The binder covers a patch of orotidine 5'-phosphate decarboxylase where helices expose aromatic and aliphatic side chains and neighbouring loops offer backbone groups for hydrogen bonding.

The target sequence is: MRDRERLIVALDTSDLKQASRIVDLLAPHVGMFKVGMQLYYSHGPEAVREIMRRGAKVFLDLKLHDIPNTVARAVEVMVDLGVFMFNLHVAGGREMLKRAAETARSRAQEKGVQKPLILGVTVLTSLDEKALREEIGIPKPLRETVKDWAYMAKEAGLDGVVASAQEVELIRKVCGDDFVIVTPGIRPAWAEHGDQKRVTSPAEAVAAGATYLVVGRPVTAAPDPVEAVRKIMDEMEGL

The starting design, a 68-residue minibinder with four helices, is: SEEEKLREEAYELFAQLMRNPSNFATFMRLEEAIEKLGISWQEAYEEAQEYYEGGEEFEEALEEAEES

Predicted starting complex, target first:
Amino acid sequence: MRDRERLIVALDTSDLKQASRIVDLLAPHVGMFKVGMQLYYSHGPEAVREIMRRGAKVFLDLKLHDIPNTVARAVEVMVDLGVFMFNLHVAGGREMLKRAAETARSRAQEKGVQKPLILGVTVLTSLDEKALREEIGIPKPLRETVKDWAYMAKEAGLDGVVASAQEVELIRKVCGDDFVIVTPGIRPAWAEHGDQKRVTSPAEAVAAGATYLVVGRPVTAAPDPVEAVRKIMDEMEGL
Amino acid sequence: SEEEKLREEAYELFAQLMRNPSNFATFMRLEEAIEKLGISWQEAYEEAQEYYEGGEEFEEALEEAEES
């Protein structure tokens, strides 16, 4: 897979005109953009269609989490929109995951279109070991929880997971080389880290075995976003 | 009127969605209501913001939800 195909640019804004300008600028250089709740809920499905009309793939990041029948209907919406990938919470349980995977396959076949990739969200990166145990109530270590939930996602028929770079090698061991791993929280070596404690460079994420990397403000807020993307791709190649 | 009731339903669904953006079921109900009204999503969103006088509050709710 080419490096430009591995980079996902996050469009973390509710301003569709601004997002469209970023897509016009960056679509020749990256393969995919992430659309979240800000764009999708403020502009509806048109936000996705506008980006796709520009020739770009969409990762629709809504983290679906509901009873199985409701998620199945949501999955049909994702397939009909033509998104390249979307995600849902593994915490929704095995039945929800299986229904999502089955629905995506059957709906895509009905429509004669390519099935979107389904990514499981395991433990949110905002949660640490203490929060997982004390607030969520899971008595297992964080790394074991991520491992077990990634395996459950694969077993249920999902295509991959969202995972931090520190988790990628562990997930590869239990889920294999073909499992898709999308790694957020990427900070290039030349970008300010601020007070973030768990940042990952593009090179580190690729070396760990991530399939896709998600970058937001280091690219979208850069004085020259195209140059920022070029530098990130150089880092991914080890240059 | 039926149109007025449907508009109020859409506005309430937008408010519900802003309070709980993880609720995609609310989004799907809202999409159905907007379709019946025959207006665009953006037009309905702007009307709901004006109805509640809460345009900045909608945007802030979505930003916060996306960050979590």
């Amino acid at each position: 897979m080419r490096d430009r195909e591995r980079l996902i640019v996050a469009l973390d804004t509710s301003d569709l005109k601004q997002a469209s300008r970023i897509v016009d600028l960056l679509a020749p250089h990256v393969g995919m953009f992430k659309v979240g709740m800000q764009l999708y809920y403020s502009h509806g499905p048109e936000a996705v269609r506008e980006i796709m009309r520009r020739g770009a793939k969409v990762f629709l990041d809504l983290k679906l989490h509901d009873i199985p029948n409701t998620v199945a209907r949501a999955v049909e919406v994702m397939v009909d929109l033509g998104v390249f990938m979307f995600n849902l919470h593994v915490a929704g349980g095995r039945e929800m995951l299986k229904r999502a995977a089955e629905t995506a396959r059957s709906r895509a076949q009905e429509k004669g279109v390519q099935k979107p990739l389904i990514l499981g969200v395991t433990v949110l990166t905002s949660l640490d070991e203490k929060a997982l145990r004390e607030e969520i109530g899971i008595p297992k270590p964080l790394r074991e929880t991520v491992k077990d939930w990634a395996y459950m996602a694969k077993e249920a028929g999902l295509d991959g997971v969202v995972a931090s770079a520190q988790e990628v090698e562990l997930i590869r061991k239990v889920c294999g080389d073909d499992f898709v791993i999308v790694t957020p929280g990427i900070r290039p070596a030349w970008a300010e880290h601020g007070d973030q404690k768990r940042v990952t460079s593009p090179a580190e994420a690729v070396a760990a075995g991530a399939t896709y990397l998600v970058v937001g403000r280091p690219v979208t807020a850069a004085p020259d976003p195209v140059e920022a993307v070029r530098k990130i791709m150089d880092e991914m190649e080890g240059l | 009127s039926e149109e007025e009731k449907l508009r109020e339903e859409a506005y309430e669904l937008f408010a519900q969605l802003m309070r709980n953006p993880s609720n995609f079921a609310t989004f799907m109900r809202l999409e159905e209501a907007i379709e019946k009204l025959g207006i665009s999503w953006q037009e309905a969103y702007e009307e709901a913001q004006e109805y509640y006088e809460g345009g900045e509050e909608f945007e802030e709710a979505l930003e916060e939800a996306e960050e979590s």

Every structure and outcome here comes from computation, not from an experiment. Each variant is built on the best design so far and compared with it, and changes always refer to the binder.

What does combining F24V, A25S and F27Y in helix 2 with E66D in helix 4 do to affinity for the target? It raises the predicted affinity, and all four changes carry forward. Binder Phe24 lay among the target's Tyr40, Leu62, Leu64, Ala74 and Met78. The smaller Val24 keeps Leu64, meets target Thr70 and Val71 and, like Ser25, hydrogen-bonds through its backbone to target Asp66. Binder Tyr27 retains the old ring's packing on target Tyr40 and Tyr41 and adds a hydrogen bond to Tyr40. The binder's own Asp66 bonds to the backbone of target Met37 as well as Gln38. The added hydrogen bonds plausibly help, though no single change can be credited.

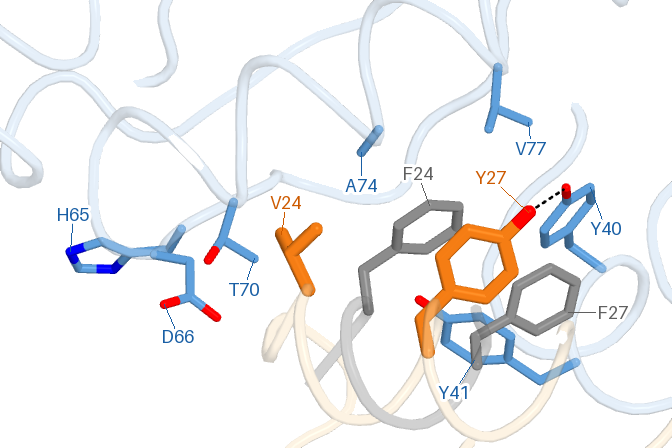
F24V and F27Y near target Tyr40, Tyr41, Asp66 and Thr70, with old side chains gray, new ones orange and target residues blue. In every panel, a dashed line is a polar contact in that particular model; the discussion ignores those that don't recur across predictions.

Does the variant with N23S, in the loop before helix 2, and V24W improve on the best design so far? No, predicted binding is on a par, and neither change is kept. Binder position 23 only grazes the target either way. Trp24 reaches target Ala74, Val77 and Met78, but binder Met28 loses Ala74 and Val77, so the large ring may simply trade one contact for another.

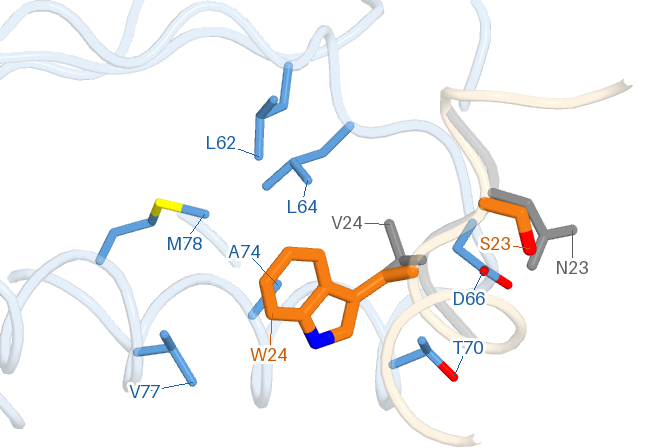
V24W and N23S near target Leu64, Asp66, Ala74, Val77 and Met78.

Would S22W in that loop, Y27F, and W41V and Y45E in helix 3 compromise the binder's hold? Yes, the predicted hold weakens greatly, and no reliable pose emerges. Binder Ser22 had bonded to the backbone of target Lys63 and His65, Trp41 had covered target Tyr41 and His43 through Pro45, and Tyr45 had rested on target Ser42. Crowding the loop or stripping aromatic surface could each be responsible.

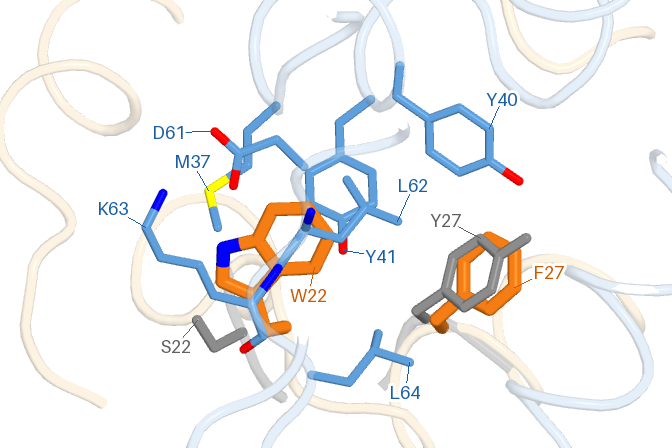
S22W and Y27F laid onto the earlier pose, near target Tyr40, Tyr41 and Lys63.

What do L62E and E63D in helix 4 do to affinity? They lower it sharply in the prediction. Binder Leu62 sat against target Met37, Gln38 and Tyr41, whereas Glu62 finds no lasting partner. The binder shifts, Asp63 lies near the like-charged target Asp12, and binder Ser22 and Val24 lose hydrogen bonds. A charge probably suits the leucine's largely nonpolar site poorly.

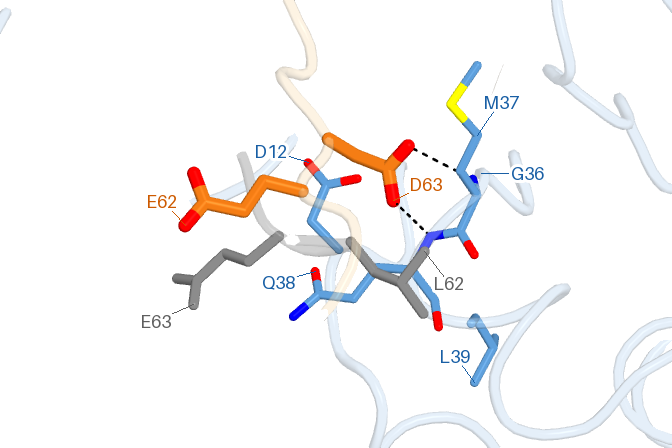
L62E and E63D near target Asp12, Met37 and Gln38, with the old binder laid onto the new pose.

Is binding improved by L17V in helix 1 together with D66E? No, predicted binding declines steeply, and the binder cannot be placed with confidence. Binder Leu17 leaned on target Tyr41, which a shorter valine may not reach. Glutamate could disturb the bonds from binder position 66 to the target backbone, although the starting design accommodated it.

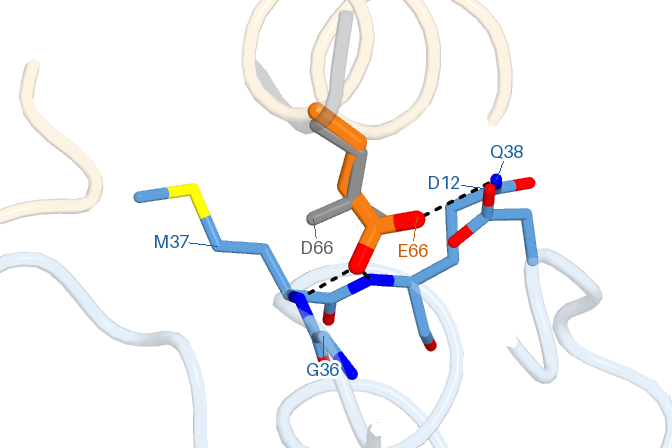
D66E near target Asp12, Gly36, Met37 and Gln38.

Are Y27V and Y45T likely to loosen the binder's grip? Yes, the modelled grip is far weaker, with no dependable pose. The binder's tyrosines had touched target Tyr40, Tyr41 and Ser42. Small, beta-branched replacements offer less surface and tend to be less comfortable in helices, and either effect might explain the loss.

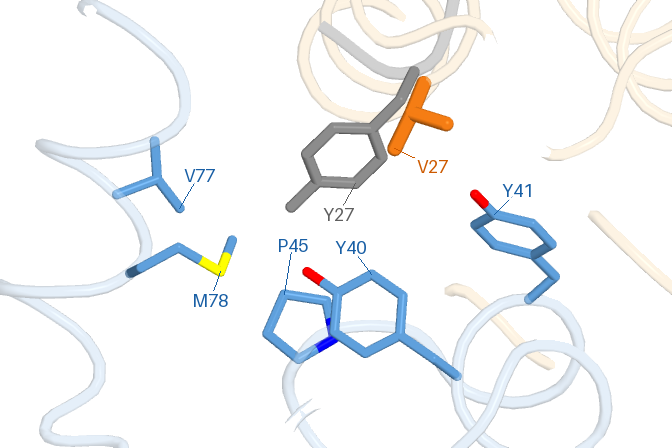
Y27V near target Tyr40, Tyr41 and Pro45.

What happens to affinity with P21F in the loop and Q42S in helix 3? It is predicted to fall a long way. Binder Phe21 keeps proline's contacts with target Met37 and Tyr41, while Ser42 still hydrogen-bonds to target His43 but no longer packs against it. These modest differences do not explain so large a drop, though proline's rigidity may matter to the loop.

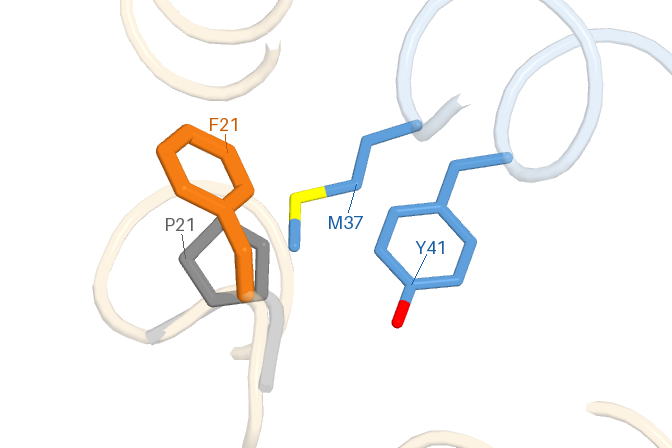
P21F near target Met37 and Tyr41.

Does a variant with M28R in helix 2, Y45Q, E63D and A65S in helix 4 bind better? No, computed binding is much worse and the pose is uncertain. Binder Met28 lay along target Arg73, Ala74 and Val77, so arginine there could bring like charges together. The variant also replaces the binder's partners for target Ser42 and Arg217, which leaves the cause open.

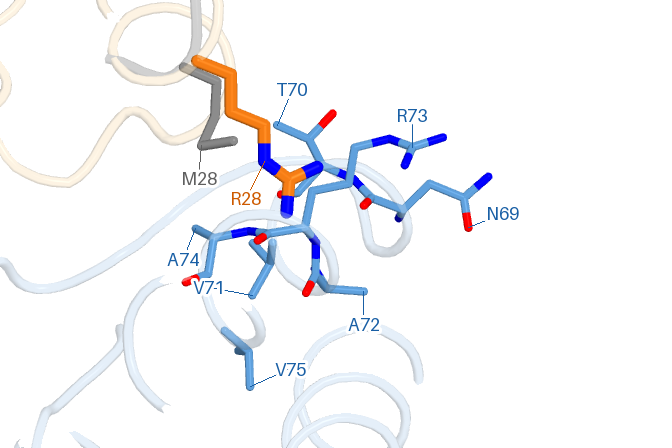
M28R laid onto the earlier pose, near target Thr70, Arg73 and Ala74.

Would F14Y in helix 1 and E59D in helix 4 compromise the hold? That is unlikely: the hold is predicted to tighten, and this becomes the best design so far. Both old side chains only brushed the target. Now binder Tyr14 hydrogen-bonds to the backbone of target Tyr41, and Asp59 to target Ser14. These gains seem to outweigh losses elsewhere, including the bond from binder Trp41 to that same tyrosine's backbone.

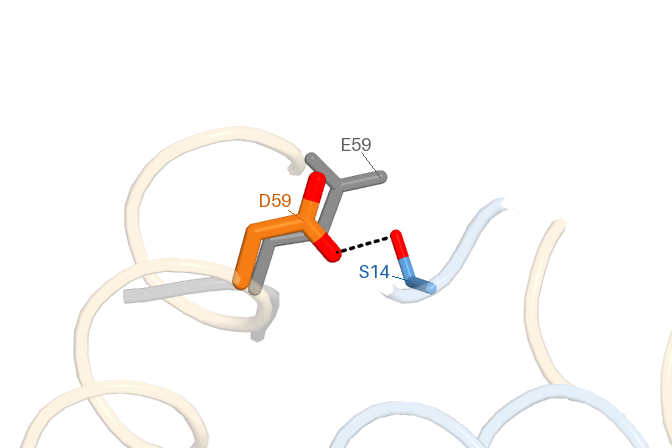
E59D beside target Ser14.

What do P21D, M28Y, L62I and the C-terminal S68F do to affinity? They lower the predicted affinity greatly, leaving no trustworthy pose. Binder Pro21 and Leu62 both touched target Met37, Met28 met target Arg73 and Ala74, and Ser68 reached target Leu124 and Thr125. A charge beside methionine or ill-fitting new shapes could be at fault, but the effects cannot be separated.

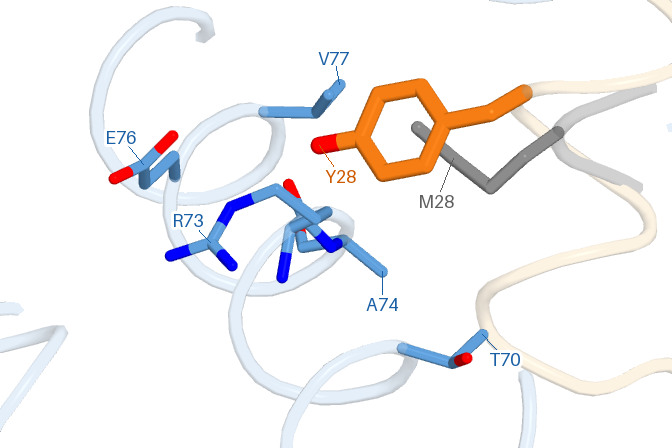
M28Y laid onto the earlier pose, near target Arg73, Ala74 and Val77.

Compared with the best design so far, do Y14W and Q42H improve binding? No, predicted binding declines. Binder Trp14 lacks tyrosine's hydroxyl and loses the bond to the backbone of target Tyr41, and binder Asp59 lets go of target Ser14. His42 still engages target Ser42 and His43 much as glutamine did, so position 14 is the likelier cause.

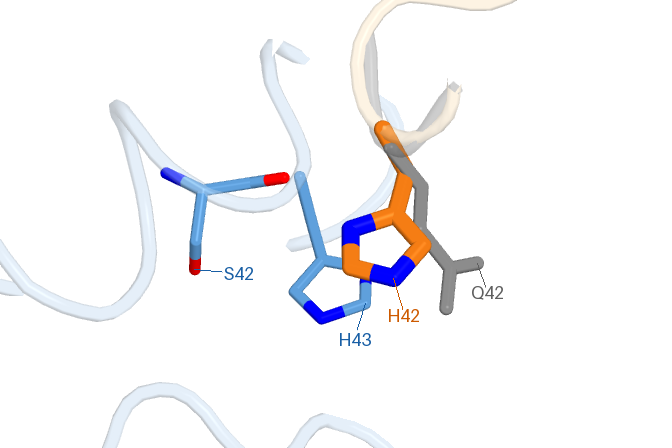
Q42H near target Ser42 and His43.

Would P21F, S22Y, Y27W and W41E put the hold at risk? Yes, the expected hold is far poorer, and no clear pose remains. Larger rings replace binder residues already fitted against target Met37, Lys63 and Tyr40, while a carboxylate replaces the indole lying over target Gly44 and Pro45. Crowding and lost nonpolar contact are both plausible.

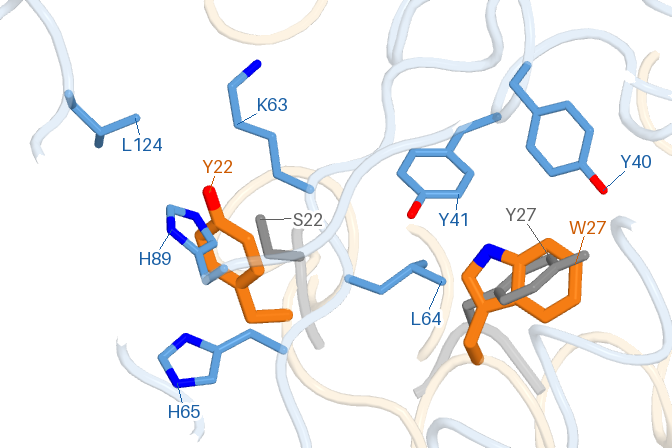
S22Y and Y27W laid onto the earlier pose, near target Tyr40, Tyr41, Lys63 and His65.

How does affinity respond to W41R and E63D? It drops steeply in the prediction, without a settled pose. Flexible, charged arginine is probably a poor substitute for the broad ring of binder Trp41 on target Tyr41, His43, Gly44 and Pro45. Shortening binder Glu63, which paired with target Arg217, also moves a negative charge and may contribute.

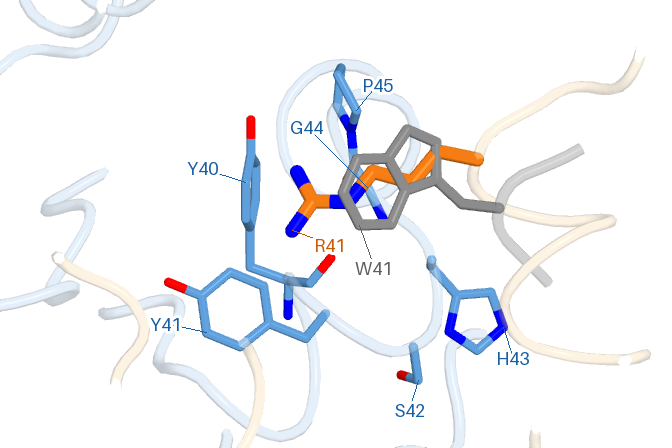
W41R laid onto the earlier pose, near target Tyr41, His43, Gly44 and Pro45.

Does the variant with L62F and E63A bind more strongly? Yes, predicted binding improves, and both changes are kept. Binder Phe62 meets target Met37, Gln38 and Tyr41 just as leucine did, perhaps filling the site more fully. Ala63 gives up the salt bridge to target Arg217, so that pairing appears dispensable, though neither change is tested alone.

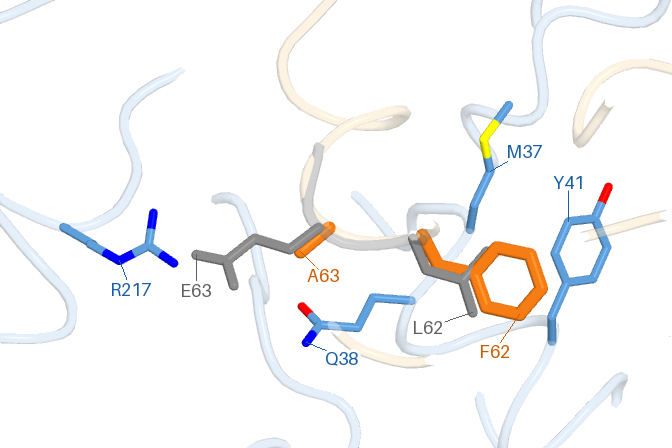
L62F and E63A near target Met37, Gln38, Tyr41 and Arg217.

Would S1G at the N-terminus and E57A in helix 4 weaken the hold? Probably not: the predicted hold stays about the same, and the changes are not kept. Neither binder position has a lasting contact with the target before or after, which likely explains the result.

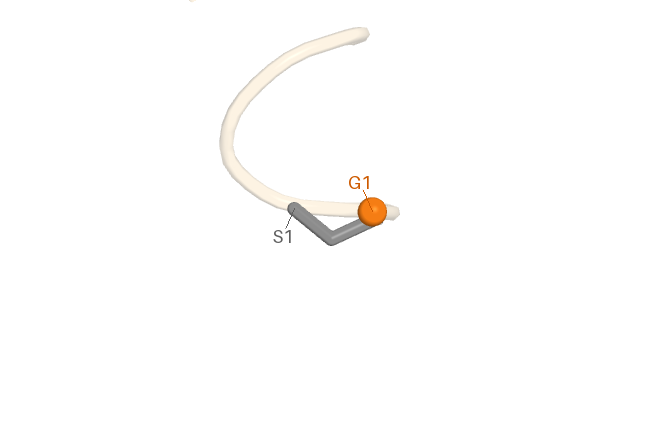
S1G, with no target residue near enough to be drawn.

What do V24W and Y27F, with Q42K and E47A in helix 3, do to affinity? They lower the computed affinity. Binder Phe27 keeps its packing but loses the hydrogen bond to target Tyr40, and Lys42 no longer rests on target His43. Trp24 again gains target Ala74 as binder Met28 loses it, while position 47 stays clear of the target. Since V24W was tolerated in an earlier variant, the changes at 27 and 42 are the stronger suspects.

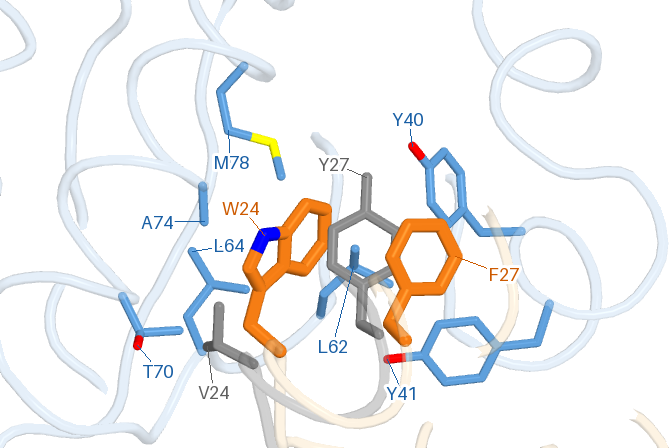
V24W and Y27F near target Tyr40, Tyr41, Leu64, Ala74 and Met78.

Do F62H and D66Y give better binding than the best design so far? No, predicted binding declines severely, and the binder's placement becomes unreliable. Histidine is more polar than the phenylalanine that lay against target Met37 and Tyr41. Bulky tyrosine probably cannot reproduce the bonds from binder Asp66 to the backbone of target Met37 and Gln38. Either change could account for the loss.

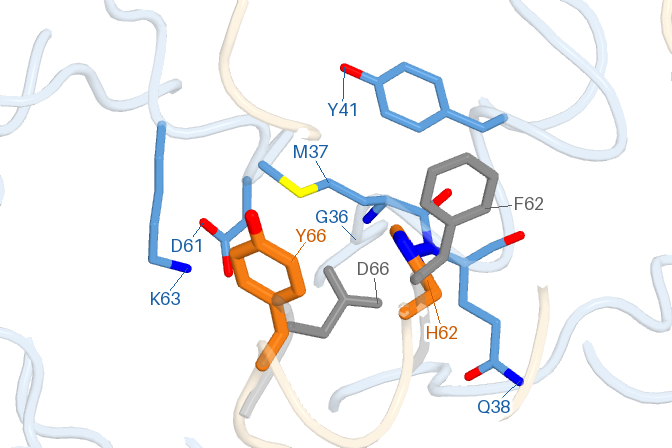
F62H and D66Y near target Gly36, Met37, Gln38 and Tyr41.

The best design overall is the one that adds L62F and E63A to the earlier F14Y, F24V, A25S, F27Y, E59D and E66D. It is predicted to bind far better than the start, with a confidently modelled interface.

Its sequence is: SEEEKLREEAYELYAQLMRNPSNVSTYMRLEEAIEKLGISWQEAYEEAQEYYEGGEEFDEAFAEADES

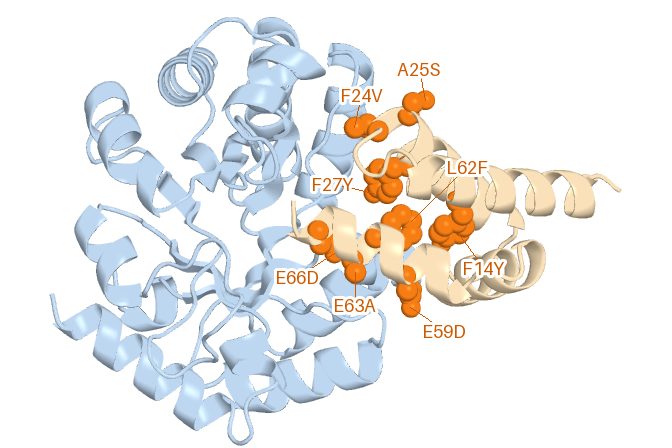
The whole final complex, with the target pale blue, the binder pale orange and side chains that differ from the start as orange spheres.

The predictions favor a binder that surrounds target Tyr41 with nonpolar and aromatic side chains: Leu17, Pro21, Trp41 and Phe62, plus tyrosines at 14 and 27 that can also hydrogen-bond. Along the target loop from Lys63 to Asp66, they favor the binder's small Ser22 and Ser25, with valine at 24, where tryptophan brings no gain. Short acidic side chains at binder positions 59 and 66 suit target Ser14 and the backbone of target Met37 and Gln38, respectively. Binder Met28, Gln42 and Tyr45 complete the packing, and Glu67 pairs with target Arg217, while position 63 can be alanine.

Because the changes come in groups, the cautions are inferences. The predictions disfavor variants that put charges at binder positions 21, 28, 41 or 62, shrink the rings at 27, 41 or 45, or place bulky rings at 21, 22 or 66.